# A minibinder for a Barbavirus DNA binding protein

Target, a DNA binding protein from Barbavirus: MTKNIRREDWESLKPTIHGWGVVDVNYNTGVTVTIQGKSKLVWTCPYYADWRSMIRRCFGNDPSGSCSSYVGCEIFKEWQYLSNFIKWVDSQPNRDWKNSQLDKDLLGNGKLYSPETCVYISCKINTFMLDSKRSRGSLLIGVCFHSGASKENPYASKCSNPFTNKTEYISLFPTELEAHLAWKAKKHEHALKLADLQDDPRVAEALRTRYL

Starting binder: MRQKPLQQQLIEVIRYLIEKLSKAGVSSDEMREEIEDPLDDGDLPIQKALELLERLGEKSPRVKVRFSRF

Structure prediction before any mutation:
């Protein structure tokens, strides 16, 4: 049966989201309740939420959004239409995608949302990989300097355990590099365990190779 | 895994809306007869249930139900 074209043209249809996205599906994208002039969005379609957020990040004019890593980010042309994005999401091997986040960084260079660069990963995996990107000090990731611990081995190594959510102390080392390599070895050990739990073999392989 | 199919999510929204309309004075017997029972029996499409709830909300001075687009 032909979809209700009158419905798609009817009301509230914004043919472009942030000047680009088109809602071309014939069902609700959200439900709002207004009580005494105060509105609350009580439900949003999960496909629509992810799709709209992706477009906002790439094409929106929100300087207070996420980090500047979205500058120059592009989206696969067919995902201009929500229906095409939905088809792709339904084809994904991660069956718990609702509790996962759409990610473009694990399989790609962080500048393209596409079927080949996108994957749904859990918040746990996203946090696990974000820790390796958060080093802001002069020391390498996983390393801190212990001025009072040992004069011969002043560099401590530690790594967060994604299964216990606790930071695990590894050892003290004479150099920053040795401490960092110890962190990397422990990180790799954790990544292998996470990989064994993944439904998506692309995520599993990326985890197994990321910290070699 | 998909924890809840889209239809199940919308059914939960419908039950939430029924609760809000009941507290706003819409007849619980009317909503049961026109929405809940036909929905449970499979005689009422989810889209029609949402449309009926929107119309019933228009009768209430305190609660309005709106759904986005289409």
């Amino acid at each position: 049966m032909t979809k209700n074209i009158r419905r798609e043209d009817w009301e509230s249809l914004k043919p472009t989201i942030h000047g680009w996205g088109v809602v071309d599906v014939n069902y609700n994208t959200g439900v709002t309740v207004t009580i005494q002039g105060k509105s609350k969005l009580v439900w949003t379609c999960p496909y629509y939420a992810d799709w709209r957020s992706m477009i906002r990040r790439c094409f929106g004019n929100d300087p207070s959004g996420s980090c500047s890593s979205y500058v120059g980010c592009e989206i696969f042309k067919e995902w201009q239409y929500l229906s095409n994005f939905i088809k792709w999401v339904d084809s994904q091997p991660n069956r718990d995608w609702k509790n996962s986040q759409l990610d473009k960084d694990l399989l790609g260079n962080g500048k393209l949302y596409s079927p080949e660069t996108c994957v749904y990963i859990s918040c746990k995996i996203n946090t696990f990989m974000l820790d390796s990107k958060r080093s802001r000090g002069s020391l390498l990731i996983g390393v801190c300097f212990h001025s009072g611990a040992s004069k011969e081995n002043p560099y401590a190594s530690k790594c967060s355990n994604p299964f216990t959510n606790k930071t695990e102390y590894i050892s003290l080392f004479p150099t920053e590099l040795e401490a960092h390599l110890a962190w990397k070895a422990k990180k790799h050990e954790h990544a292998l365990k996470l990989a064994d739990l993944q439904d998506d073999p692309r995520v599993a392989e990326a985890l197994r190779t990321r910290y070699l | 895994m998909r924890q809840k199919p889209l239809q199940q999510q919308l059914i939960e929204v419908i039950r939430y809306l029924i609760e809000k309309l009941s507290k706003a004075g819409v007849s619980s017997d009317e909503m049961r007869e026109e929405i809940e029972d036909p929905l449970d029996d499979g005689d009422l499409p989810i889209q029609k249930a949402l449309e009926l709830l929107e119309r019933l909300g228009e009768k209430s001075p305190r609660v309005k139900v709106r759904f986005s687009r289409f």

All structures and binding effects here were computed, and would need confirming by experiment.

## Q47N+F67L

Predicted affinity went up for Q47N+F67L, which replaced the starting binder as the working design. In the binder's third helix, Q47 had hydrogen-bonded to target N28, whereas the shorter asparagine lay against target T2. On the binder's strand, leucine kept the contacts F67 had made with target N28 and V31, so an aromatic ring seemed unnecessary there. Either swap could have supplied the gain.

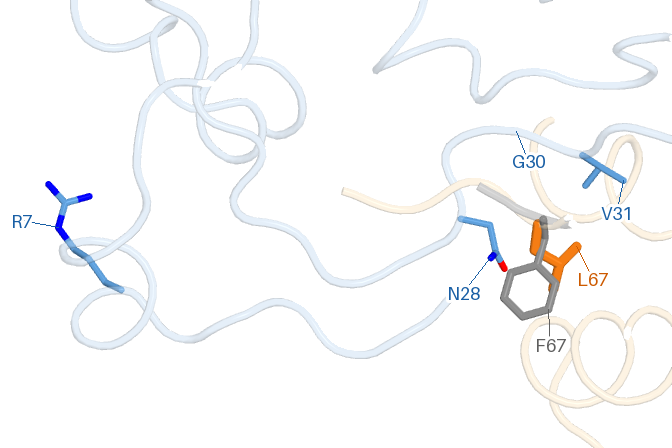
F67L beside target N28, G30 and V31, with the old side chain gray, the new one orange and target residues blue. Only one of the repeated predictions is pictured each time, with dashes for its possible hydrogen bonds; the text follows the consensus of the predictions, so the two can differ.

## M1A+L10F

Set against the working design, M1A+L10F was far inferior in predicted binding and was discarded. Binder M1 had only grazed target N94 and D96, while L10, in the first helix, had rested on target W43. The mutant could not be placed reliably on the target, but a bulky ring crowding W43 was one plausible cause.

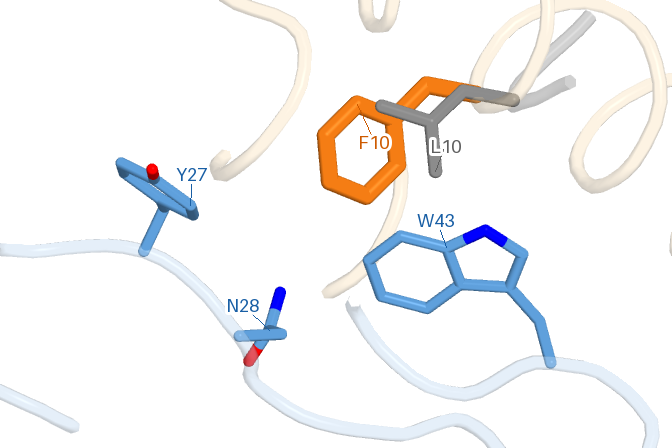
L10F near target Y27, N28 and W43.

## K20Y+R62Q

The model suggested that K20Y+R62Q left affinity lower than before, so neither swap was kept. In the first helix, tyrosine lay against target V33 and I35, where K20 had merely brushed I35. Loop position 62 retained its backbone hydrogen bond to target Q36, though binder L67 lost touch with target N28. The contacts gave no clear explanation, although both swaps removed a positive charge.

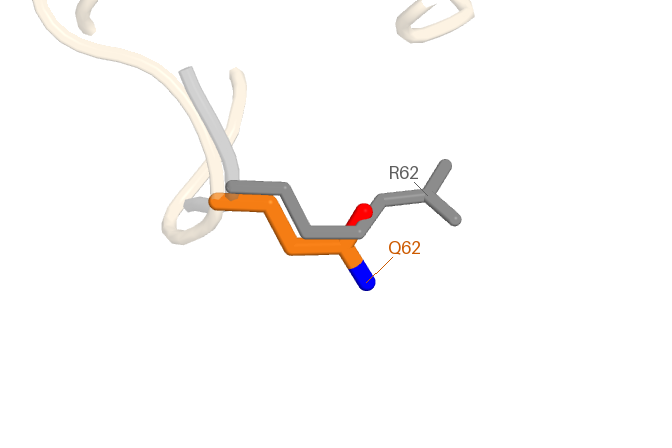
R62Q, with no target residue near enough to be drawn.

## Y16L+L50A

The predicted binding of Y16L+L50A was much weaker than that of the working design, which stayed in place. Y16, in the first helix, had covered target V42, while L50, in the third, had scarcely reached target N28 and V31. No dependable pose emerged. Both swaps removed bulk, perhaps costing interface surface at 16 and support for the binder's fold at 50.

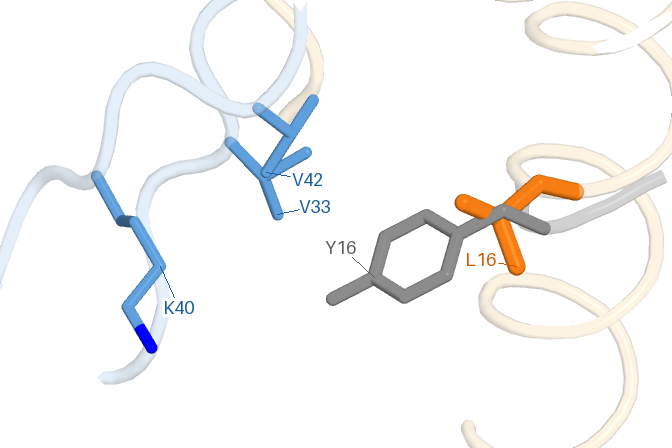
Y16L near target V33, K40 and V42.

## P5I+V63F

Bearing P5I+V63F, the binder was predicted to bind with about unchanged strength, and the swaps were not adopted. Early in the first helix, isoleucine reached target W97, where proline had made no lasting contact. On the strand, phenylalanine added target V33 to the existing contact with I35. Binder L67 again left target N28, and the extra hydrophobic contact brought no net benefit.

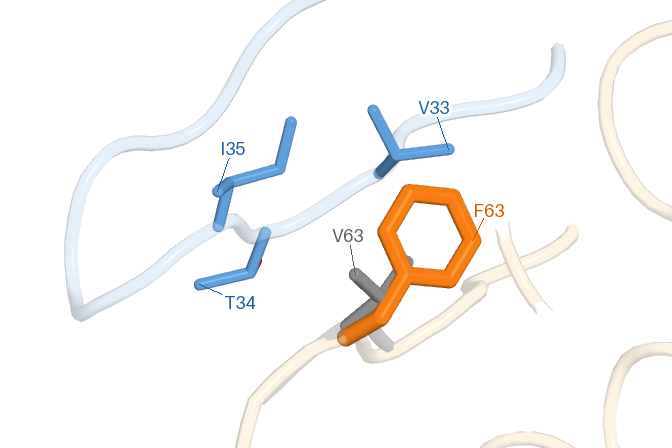
V63F beside target V33, T34 and I35.

## P5G+Y16Q

With P5G+Y16Q, the binder appeared in the model to bind less tightly, and the mutant was dropped. Glycine, like proline, made no sustained target contact at position 5. Glutamine at 16 gave up tyrosine's hold on target V42. A flexible polar chain probably covered that valine poorly, though glycine may also have loosened the helix.

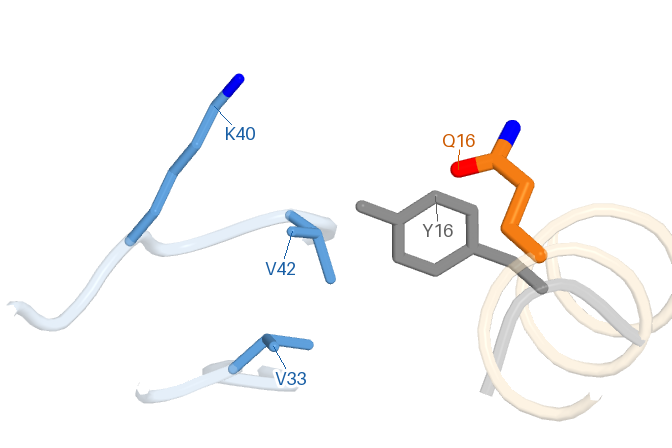
Y16Q near target V33, K40 and V42.

## M1F+L17E

Predicted affinity fell steeply for M1F+L17E, which was rejected. Binder M1 had been marginal to the interface, but L17, in the first helix, had sat against target V31. The mutant had no trustworthy pose. Burying a carboxylate beside a valine is usually costly, making L17E the likelier cause.

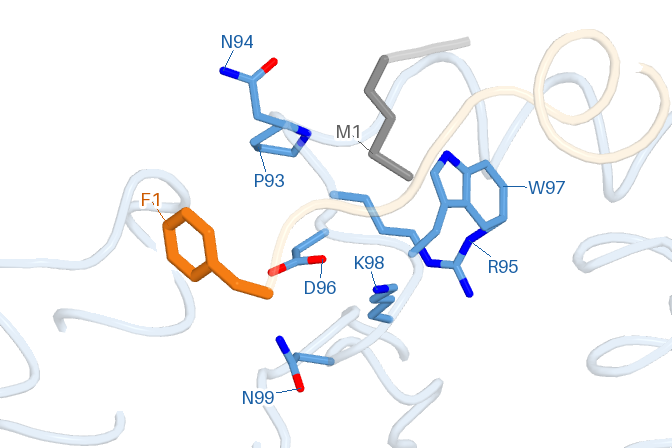
M1F, laid onto the earlier design's pose, near target N94, D96 and W97.

## P5E+F70M

Compared with the working design, P5E+F70M was superior in predicted binding and took its place. Unlike proline, E5 leaned on target W97. Nearby, binder R2 gained contact with target V89 and hydrogen bonds to the backbone of target Q92 and N94. At the C terminus, methionine only skimmed target V23, against which F70 had packed. The gain may therefore have come from the N-terminal end, although neither swap was tested alone.

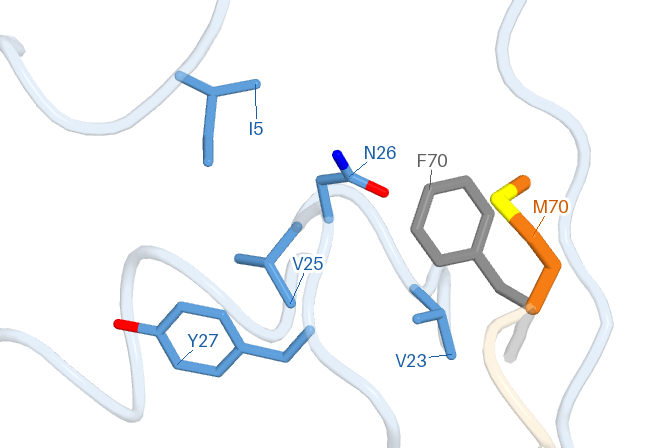
F70M near target V23, V25, N26 and Y27.

## R62K+M70I

The model suggested that R62K+M70I left affinity about where it was, so the working design stood. Lysine preserved both the positive charge and the backbone hydrogen bond to target Q36. Isoleucine restored closer contact with target V23, but covering that residue seemed to matter little.

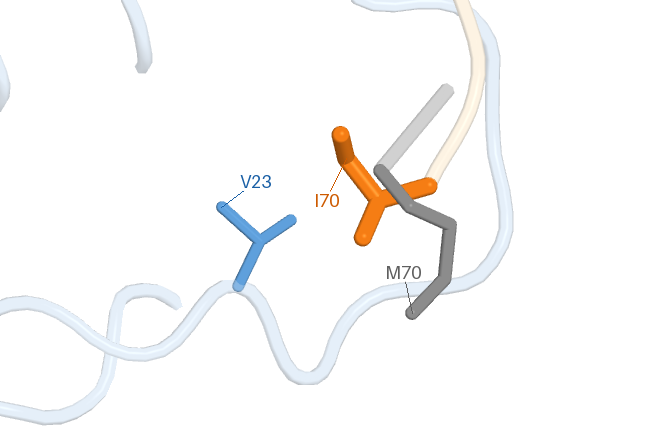
M70I beside target V23.

## L50V+S68D

For L50V+S68D, computed binding was much weaker than that of the working design, and both swaps were abandoned. Valine brushed target V31 where L50 had brushed N28. On the strand, D68 kept serine's backbone bonds to target T29 and G30 and added a hydrogen bond to target T32, but binder L67 lost target V31. The new bond may not have repaid partial burial of a charge, or the smaller valine may have unsettled the packing.

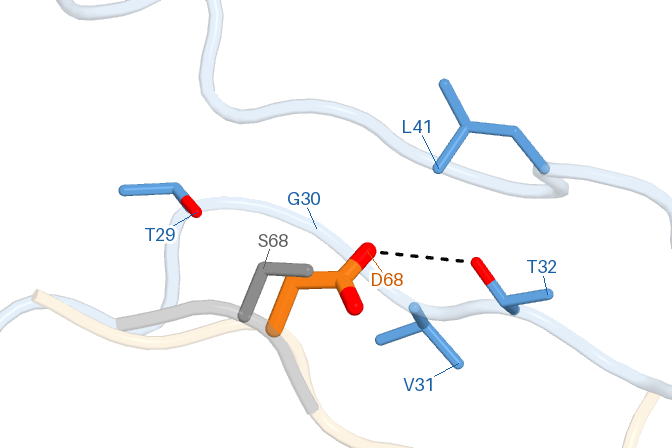
S68D beside target T29, G30, V31 and T32.

## L6V+M70N

Bearing L6V+M70N, the binder was predicted to bind more strongly, and this mutant became the working design. In the first helix, L6 had lain on target W43, whereas valine settled against target P46 and Y47. Binder R2 traded its bonds to target Q92 and N94 for contact with P46 and a salt bridge to D50, and binder M1 met target D90. N70 made only glancing contacts with target T16, V23 and T29. The smaller valine plausibly let the helix tip seat better, though a polar terminus may also have helped.

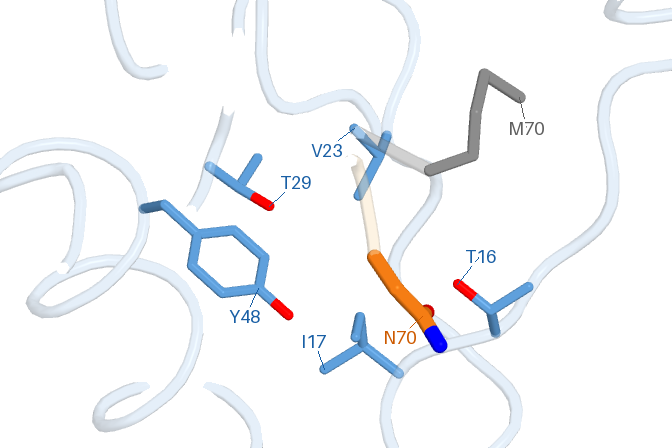
M70N near target T16, V23 and T29.

## A24M+L50F

With A24M+L50F, the binder appeared in the model to bind far less tightly, so neither swap was retained. Methionine, in the first helix, reached target I35 where alanine had made no stable contact, and F50 pressed on target V31, which leucine had only grazed. The pose shifted, and binder R2 left target P46 and Y47. The added bulk seemed to buy local contact at the expense of overall fit.

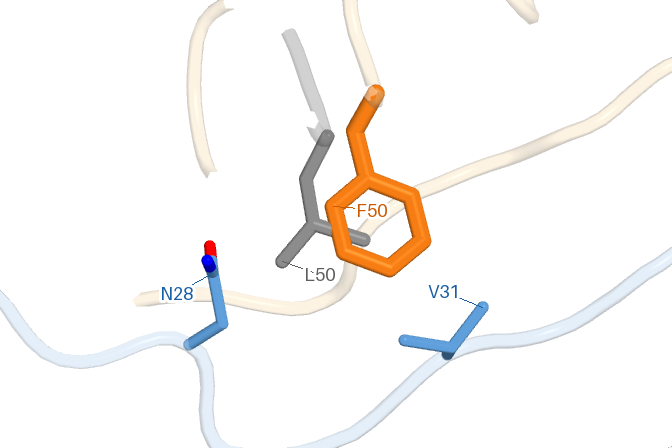
L50F beside target N28 and V31.

## E5S+Y16V

Predicted affinity dropped sharply for E5S+Y16V, which was set aside. Serine lost the contact E5 had made with target W97, and valine hardly reached target V42. Binder R2 also lost target P46 and Y47. All three replacements of Y16 had accompanied a decline, suggesting a need for its large ring, although each came with a second swap.

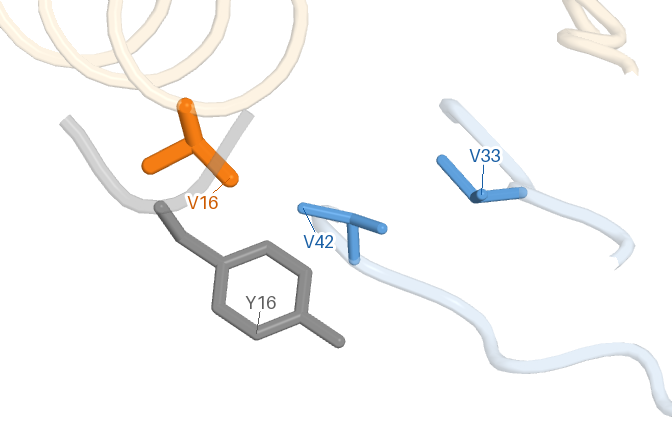
Y16V near target V33 and V42.

## L50F+S68T

Measured against the working design in the calculation, L50F+S68T was far inferior and was not carried forward. Threonine kept serine's backbone bonds to target T29 and G30. F50 again pressed on target V31, while binder L17 moved from V31 to V33 and binder Q9 lost its packing against target W43. The ring may have displaced the first helix.

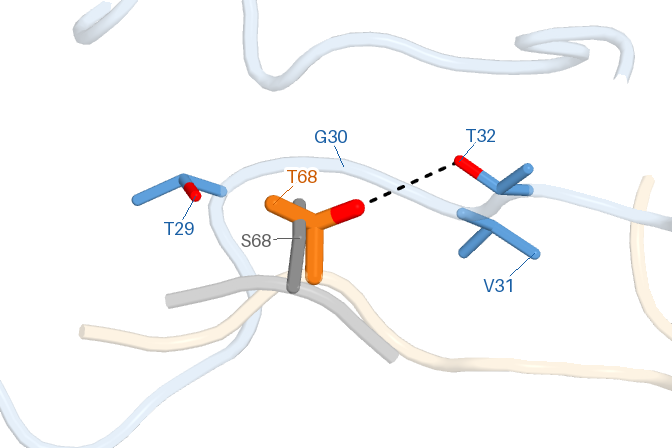
S68T beside target T29, G30, V31 and T32.

## L50F+R69H

The model suggested that L50F+R69H left affinity much lower than before, and the working design was retained. In the C-terminal loop, histidine hydrogen-bonded to the backbone of target Y27, where arginine had made only light contacts. F50 once more met target V31, and binder R2 lost target P46 and its salt bridge to D50. The new hydrogen bond evidently did not offset the losses.

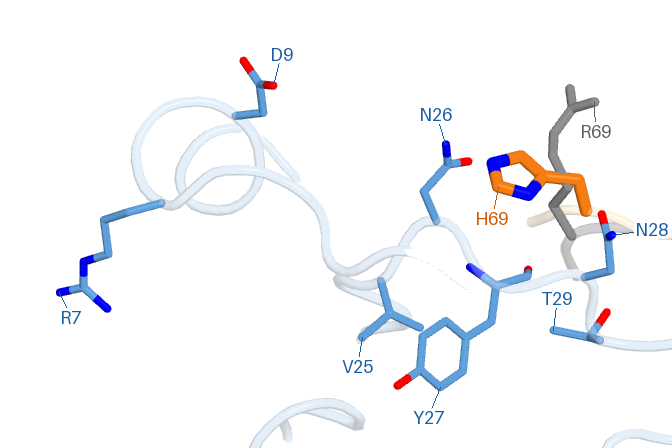
R69H near target N26, Y27, N28 and T29.

## R2S+L50F

The predicted binding of R2S+L50F was much weaker than that of the working design, so it too was discarded. R2 had lain among target P46, Y47, V89 and W97, pairing with D50 and hydrogen-bonding to Y120. Serine only brushed target Y47 and D90. Because F50, again against target V31, had accompanied large losses with every partner, the cost of removing the arginine could not be separated out.

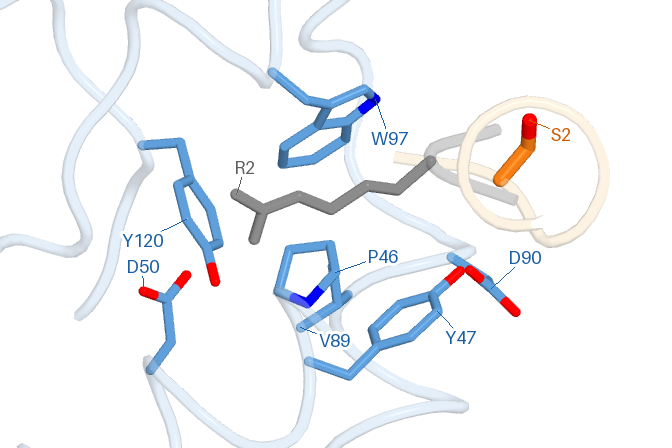
R2S among target P46, Y47, D50, V89, W97 and Y120.

## Q3P+S68T

Bearing Q3P+S68T, the binder was predicted to bind far less strongly, and the swaps were rejected. Q3, at the start of the first helix, had touched target M1 and Y47 and hydrogen-bonded to target Y47 and D90. Proline, which has no hydrogen bond donor, kept none of these, and binder R2 lost target P46 and Y47. Threonine held the backbone pairing with target T29 and G30 but lost another hydrogen bond to T29. The wider disruption pointed toward proline, without clearing threonine.

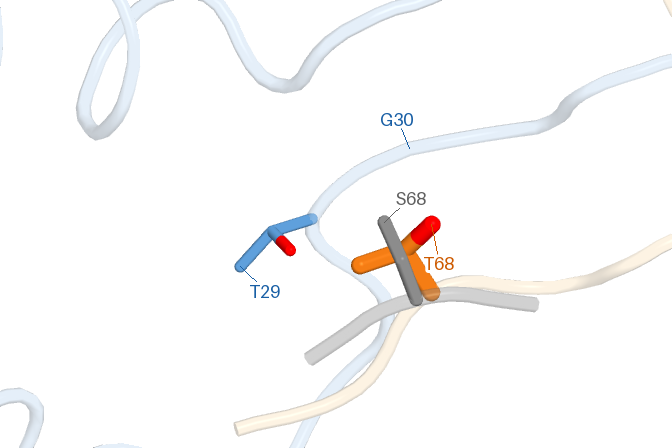
S68T beside target T29 and G30.

## What the target wants from a binder

The best design carried P5E, L6V, Q47N, F67L and F70N, and its predicted binding was far better than that of the starting binder.

Final binder: MRQKEVQQQLIEVIRYLIEKLSKAGVSSDEMREEIEDPLDDGDLPINKALELLERLGEKSPRVKVRLSRN

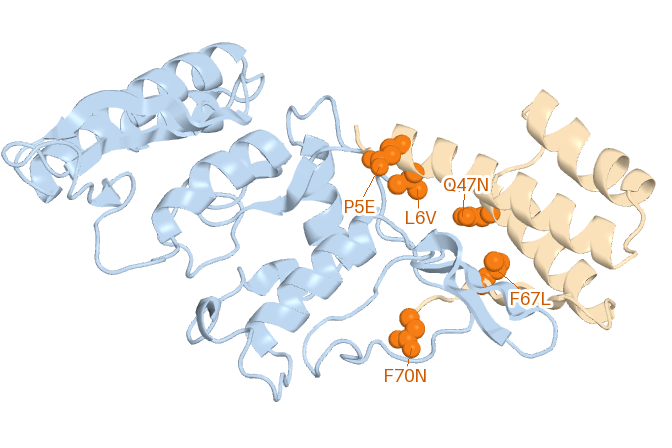
The final complex, with the target pale blue, the binder pale orange and side chains that differ from the start shown as orange spheres.

The predictions favored an interface in three parts, though paired swaps left each preference an inference. At the tip of the first helix, they favored arginine at binder position 2, reaching target D50 and Y120, and glutamine at 3, bonding to target Y47 and D90. Glutamate at 5 lay against target W97, and a compact valine at 6 against P46 and Y47.

Along that helix, the favored surface was largely hydrophobic. Binder L10 and V13, with the polar Q9, met target W43, while binder V13 and L17 met V31, and the ring of Y16 covered V42.

The binder's strand and the loop before it paired through the backbone at 62, 64, 66 and 68 with target Q36, T34, T32, G30 and T29. Here the predictions favored leucine at 67 and a small, neutral serine at 68, while position 70 tolerated varied side chains.

The predictions argued against replacing L50 with anything tried, larger or smaller, despite its slight target contact. They also disfavored mutants with proline at 3, serine at 2, a ring at 10, a smaller residue at 16 or an acid at 17. Added contacts generally did not pay when the existing ones slipped.